Biochemist: The starting design is a 65-residue minibinder against an FMN-binding domain-containing protein from Pseudomonadota.

Target: MCCAALLTLGAVSLAGATGVYQTPEAFLAEVFNGAAPAPQALWLLPELRAQAEQILGHPLDRLRVRYWGNSDRNVWILDEIGRDQPITVGIVTSGGRIEQLRVLIFRESRGWEVRHPFFTDQFRDLSLNERQELEEPIDGISGATLSVAALTRLARLALMLHGAAARGQPVSR

Starting binder: SEEAREYIIEQFRIAREFYRDEMREFRERFRESGGNDEDLRREFRRFLRLFRFIFRELREEFRQL

Modelled complex:
Amino acid sequence: MCCAALLTLGAVSLAGATGVYQTPEAFLAEVFNGAAPAPQALWLLPELRAQAEQILGHPLDRLRVRYWGNSDRNVWILDEIGRDQPITVGIVTSGGRIEQLRVLIFRESRGWEVRHPFFTDQFRDLSLNERQELEEPIDGISGATLSVAALTRLARLALMLHGAAARGQPVSR
Amino acid sequence: SEEAREYIIEQFRIAREFYRDEMREFRERFRESGGNDEDLRREFRRFLRLFRFIFRELREEFRQL
């Protein structure tokens, strides 16, 4: 590895102000109109883990995913790399459909347009079909292809995980 | 609270069962490969790091009760 660590130390003084549109804590408080419930854990046992990795196209670096909610309405705070850096996205799923999708933290110099409602509203009310694809296509944004793809993968992931959480089954096996 | 304590204890039980099952699967895969599969060794090391992280998280959550 290179000496980039010194450059990252210099950037630390700006990191808290750059690209944070809303903290995950603030998003949770907004969605729940106050204090969010205690988080729950969804364990990525082999079958569920394989499905998640198929949707994302890469291995996961975790064995459980936190979510907030119940069997019907859940909030997911998820990260996915667009071009080089993670995009942090808050996704509310209800009844097997996306209630809302919001970009919380954006860490890249290009692709920020995906945060605008004209784009994120496309996800509203979508579910997954039997092939774990969104039931409607997402119109992209010129110059933001990787960010669009990342958000689309996260939307699919949240919907698949929502179904797994509703079944509530890592414990009963 | 008592509910939170019971929840974390159950999370430890799930983690131990998951670890046991995965170790069984890795042992079988190592036997089948004869131990000469570098990708398998890398996957196993990653698995061990992930579980070390999980047990650390659960211990911290329990300590904060």

How does it sit?

Structural biologist: Two helices lie across the target's strands and loops. The first covers target W43 with Q11, I14, A15 and F18. The second meets target L63 with L50, F51 and I54, while its E57 and E61 pair with target R64. Every structure and binding outcome here is computed, with no assay behind it.

Biochemist: Round one is I54T, where isoleucine rests against target W43, L63 and R64.

Structural biologist: Predicted binding is much stronger, making this the current lead. Threonine keeps those contacts and hydrogen-bonds to the backbone of target L63, probably satisfying a polar group that isoleucine could only cover. Binder E22 also gains a salt bridge to target R49.

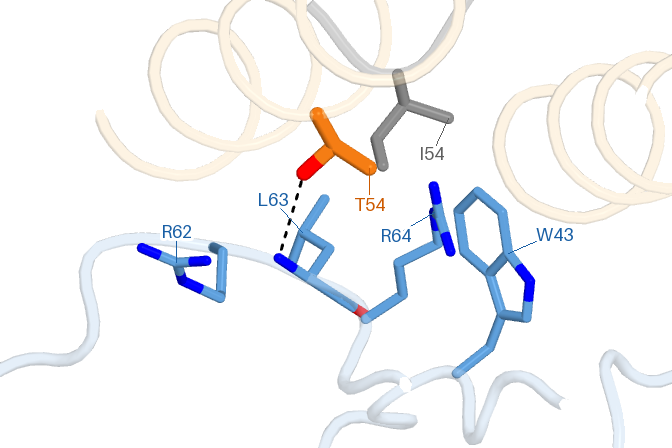
I54T beside target W43, R62, L63 and R64, with the old side chain gray, the new one orange and target residues blue. Dashes in these pictures mark polar contacts in a single prediction; the text counts only contacts that most of the models share.

Biochemist: What about F18W? The phenylalanine touches target W43, L44, L45 and L63.

Structural biologist: It comes out behind in the prediction. Tryptophan reaches the same residues, but binder E22 loses target P46 and R49, so the larger ring may nudge its neighbors away.

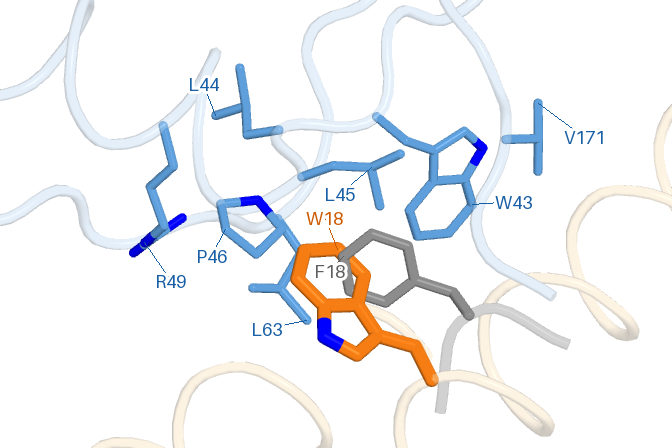
F18W among target W43, L44, L45 and L63.

Biochemist: E57V replaces a glutamate that forms salt bridges with target R62 and R64.

Structural biologist: Predicted affinity is far lower, and the binder's placement becomes uncertain. Valine cannot pair with arginine, which likely explains the loss.

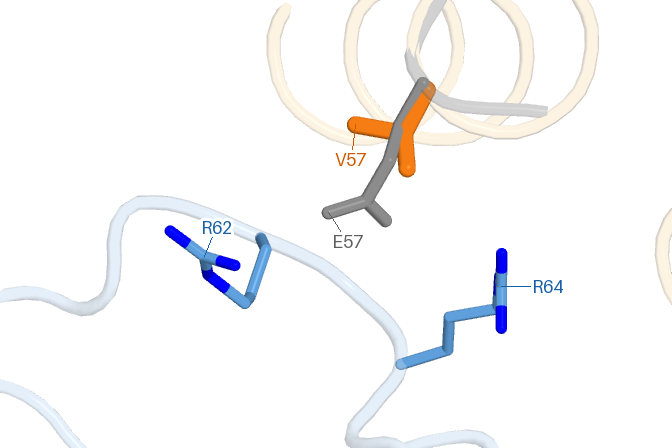
E57V laid onto the earlier design's pose, near target R62 and R64.

Biochemist: And L50A, where leucine lies against target D61 and L63?

Structural biologist: Predicted binding is improved, so this becomes the current lead. Alanine touches both and adds target R62. A short side chain may let the helix nestle against that loop.

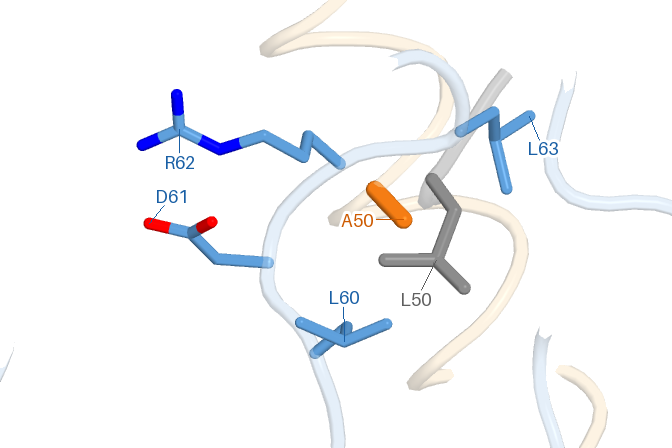
L50A beside target D61, R62 and L63.

Biochemist: Next is D21W+E22Q+L58Y. D21 grazes target S172, E22 pairs with target R49, and L58 leans on target R64.

Structural biologist: The combination falls far behind in the prediction. Y58 still meets target R64, but W21 and Q22 find no lasting partner, and binder F18 leaves target W43, L44 and L45. The first helix seems to loosen, though no single change can be blamed.

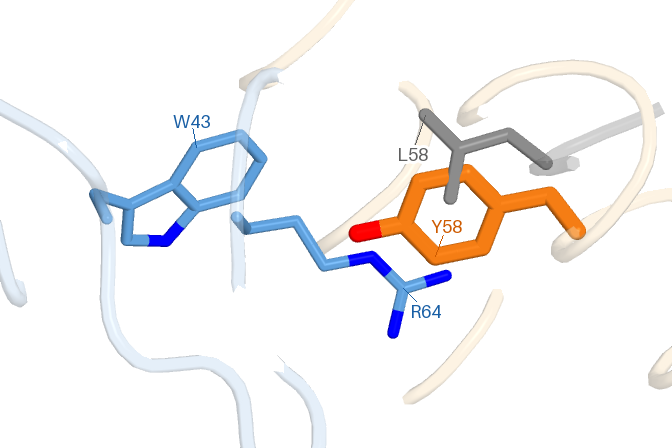
L58Y near target W43 and R64.

Biochemist: E61K reverses a charge that pairs with target R64 and R66.

Structural biologist: Predicted binding is much weaker, with no reliable docking position. Lysine presumably repels the arginines that glutamate attracts.

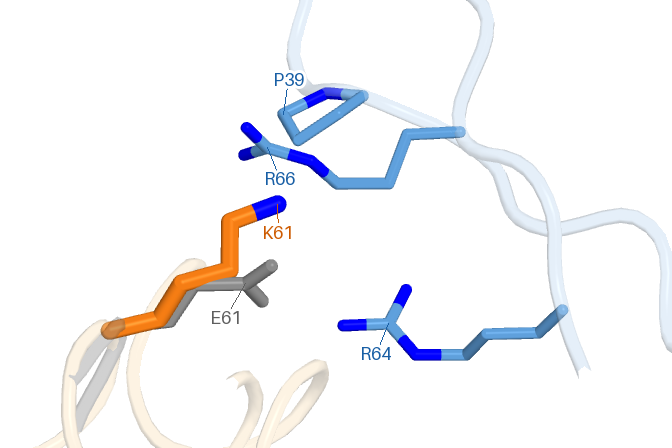
E61K laid onto the earlier design's pose, near target R64 and R66.

Biochemist: How does F51Y fare? That ring contacts target L63.

Structural biologist: Predicted binding is essentially unchanged, and F51 stays. Tyrosine keeps the contact, and its hydroxyl apparently adds little.

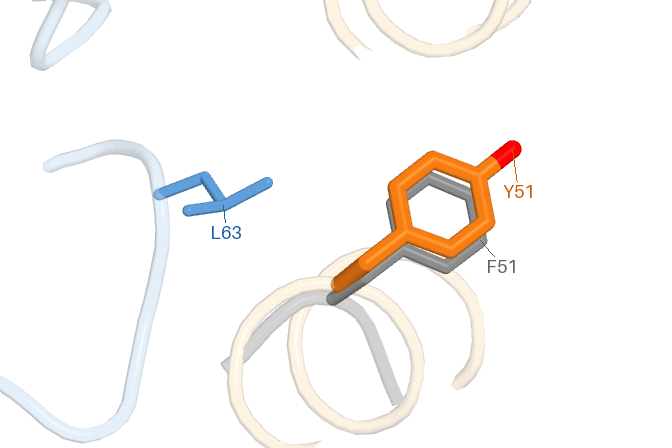
F51Y beside target L63.

Biochemist: A50V alters the alanine facing target D61, R62 and L63.

Structural biologist: Predicted affinity is lower. Valine touches the same residues, while binder E57 trades target R64 for R62. The branched side chain may crowd the loop and shift the helix.

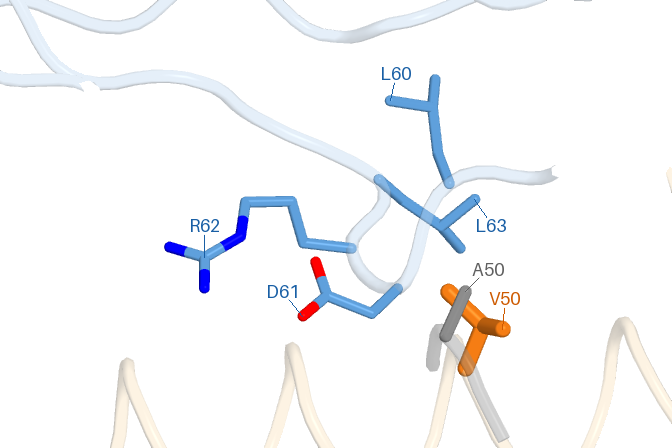
A50V against target D61, R62 and L63.

Biochemist: What of E61A, at the glutamate bridging target R64 and R66?

Structural biologist: Predicted binding is sharply reduced. Alanine makes no stable contact. Since a neutral residue also does badly, the salt bridges themselves probably matter, beyond any repulsion from lysine.

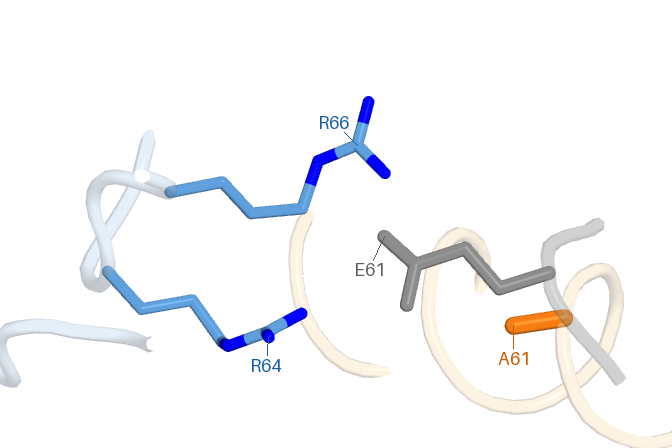
E61A near target R64 and R66.

Biochemist: F47Y modifies another ring resting on target L63.

Structural biologist: The prediction is about level, so F47 remains. Tyrosine preserves the contact, suggesting either ring serves here.

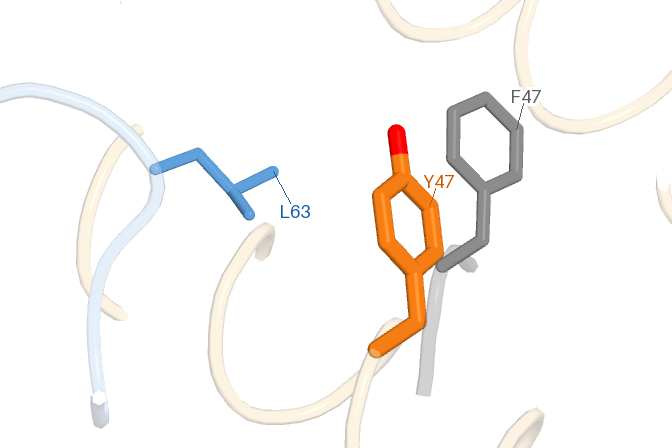
F47Y beside target L63.

Biochemist: Now R49Y+F51S+E61I. Binder R49 brushes target D61, F51 touches target L63, and E61 pairs with target R64 and R66.

Structural biologist: Predicted binding is far weaker, and no trustworthy arrangement emerges. Losing E61 could suffice, judging from the earlier rounds, so this says little about the other two changes.

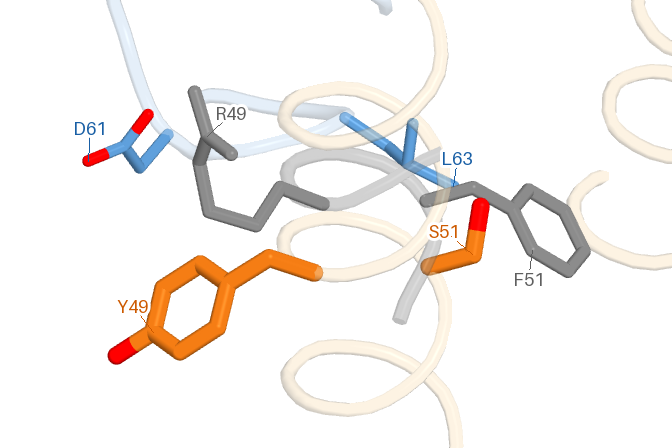
R49Y and F51S near target D61 and L63.

Biochemist: A50G removes the methyl group lying against target D61, R62 and L63.

Structural biologist: It comes out behind in the prediction. Glycine only skims those residues and may also destabilize the helix. With leucine and valine trailing too, alanine looks like the best fit.

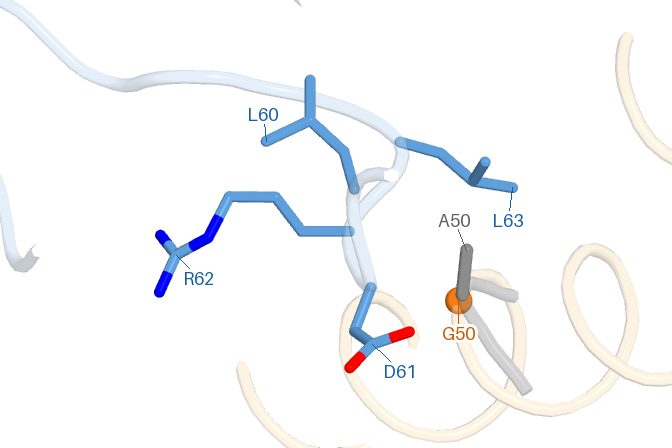
A50G beside target D61, R62 and L63.

Biochemist: And F53D, where the ring lies along target R62?

Structural biologist: Predicted binding is reduced. Despite its opposite charge, aspartate makes no persistent contact. It may be too short, and it lacks a flat face for the arginine to lie on.

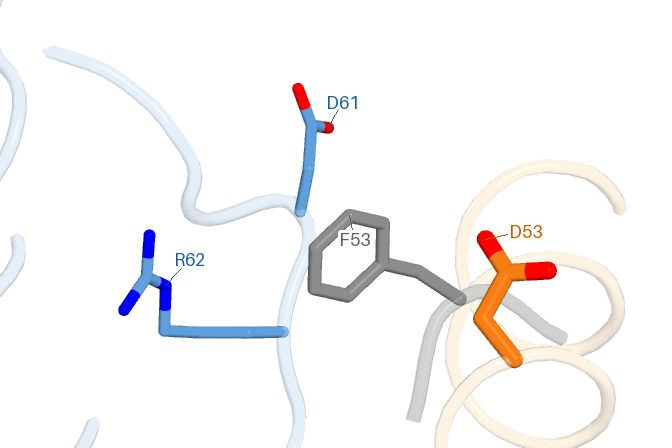
F53D near target D61 and R62.

Biochemist: Then comes F18M+R46N+F53Y. F18 touches target W43, L44, L45 and L63, R46 touches target P59, and F53 touches target R62.

Structural biologist: This comes out ahead in the prediction, and all three enter the current lead. M18 keeps its partners except target L44, and N46 still meets target P59. Y53 adds a hydrogen bond to target R62 while lying against it, and binder F47 gains target R49. The new bond may help, as may removing a positive charge near an arginine-rich surface, but the contributions cannot be separated.

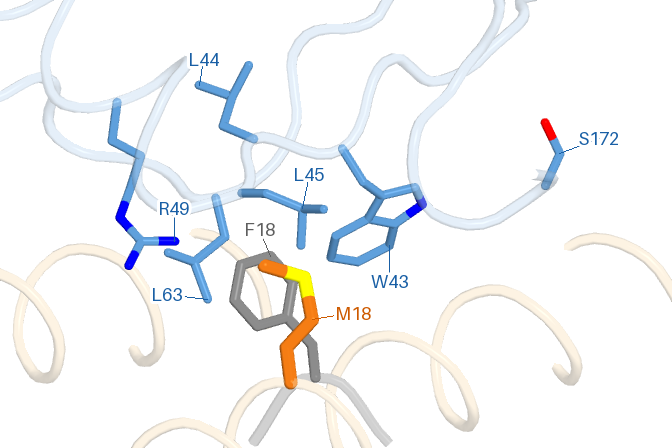
F18M among target W43, L44, L45 and L63.

Biochemist: What about N46R+Y53F+T54A? N46 meets target P59, and Y53 bonds to target R62. T54 touches target W43, L63 and R64, bonding to the L63 backbone.

Structural biologist: Predicted affinity is much lower. R46 retains target P59, but F53 slips off target R62, and A54 keeps only target W43. Losing both hydrogen bonds is a plausible cause, though this round isolates neither.

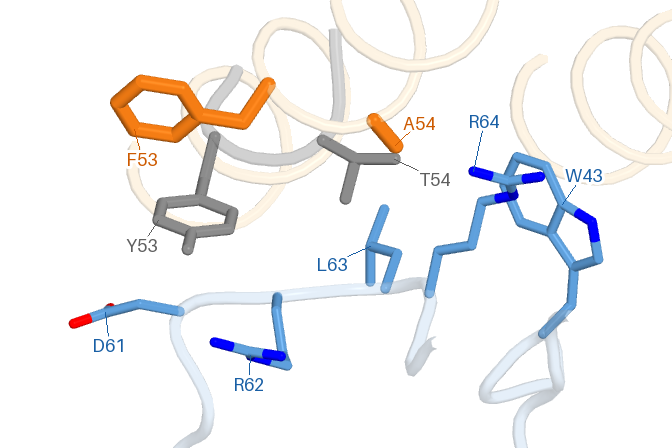
T54A and Y53F near target W43, R62, L63 and R64.

Biochemist: Next, I14L+E22V+A50L. I14 contacts target W43 and V171, E22 pairs with target R49, and A50 faces target D61, R62 and L63.

Structural biologist: Predicted binding is greatly reduced. L14 loses target V171, and V22 touches target P46 instead of forming a salt bridge. L50 loses target R62, and binder Y53's hydrogen bond to it disappears. That fits the earlier preference for alanine, but any of the three may contribute.

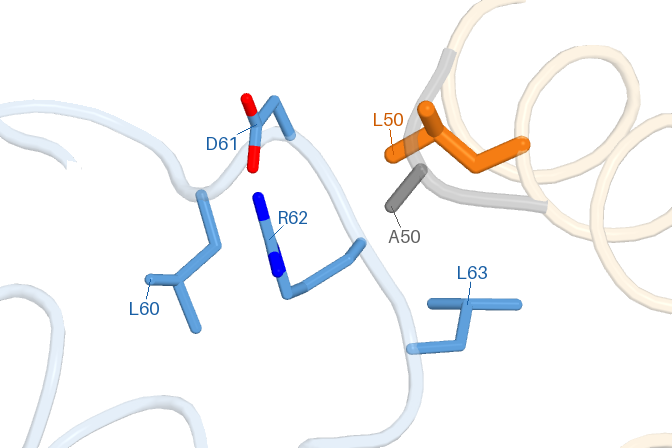
A50L beside target D61, R62 and L63.

Biochemist: D21E lengthens an aspartate that has no regular partner on the target.

Structural biologist: Predicted binding is practically unchanged, so D21 stays. Glutamate finds no consistent partner either, which probably explains the tie.

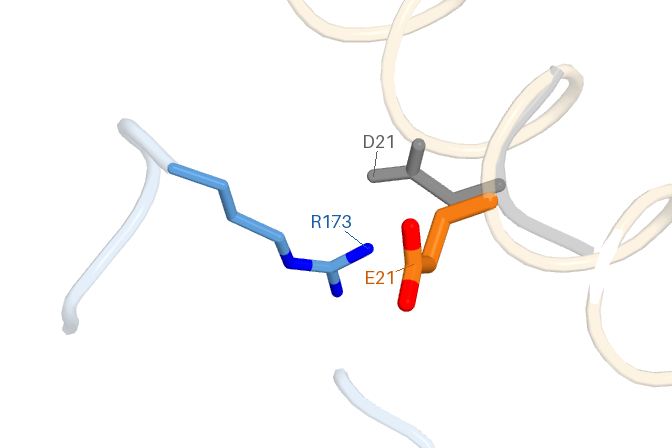
D21E near target R173.

Biochemist: Which design is best overall?

Structural biologist: The current lead, carrying F18M+R46N+L50A+F53Y+I54T. It comes out far ahead of the start in the prediction, with a confidently modelled interface.

Final binder: SEEAREYIIEQFRIAREMYRDEMREFRERFRESGGNDEDLRREFRNFLRAFRYTFRELREEFRQL

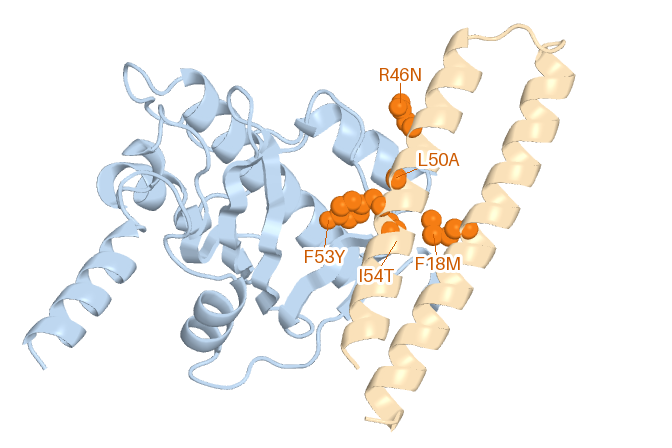
The final complex, with the target pale blue, the binder pale orange and side chains that differ from the start as orange spheres.

Biochemist: So what does this target want from a binder?

Structural biologist: The predictions favor a nonpolar core ringed by polar partners for the target's arginines. Binder I14, A15 and M18 cover target W43, with Q11 hydrogen-bonding to it, while F47 and F51 rest on target L63, where either can be tyrosine. Against the target's loop, the predictions favor alanine at binder position 50, threonine at 54 to bond with the L63 backbone, and an aromatic ring at 53 along target R62.

Glutamates at binder positions 57 and 61, facing target R64 and R66, appear essential. Binder E22 pairs with target R49, though its value, like that of M18, N46 and the Y53 hydroxyl, is never isolated. In the binder, the predictions argue against tryptophan at 18, glycine or bulk at 50, aspartate at 53 and, above all, losing the negative charge at 57 or 61.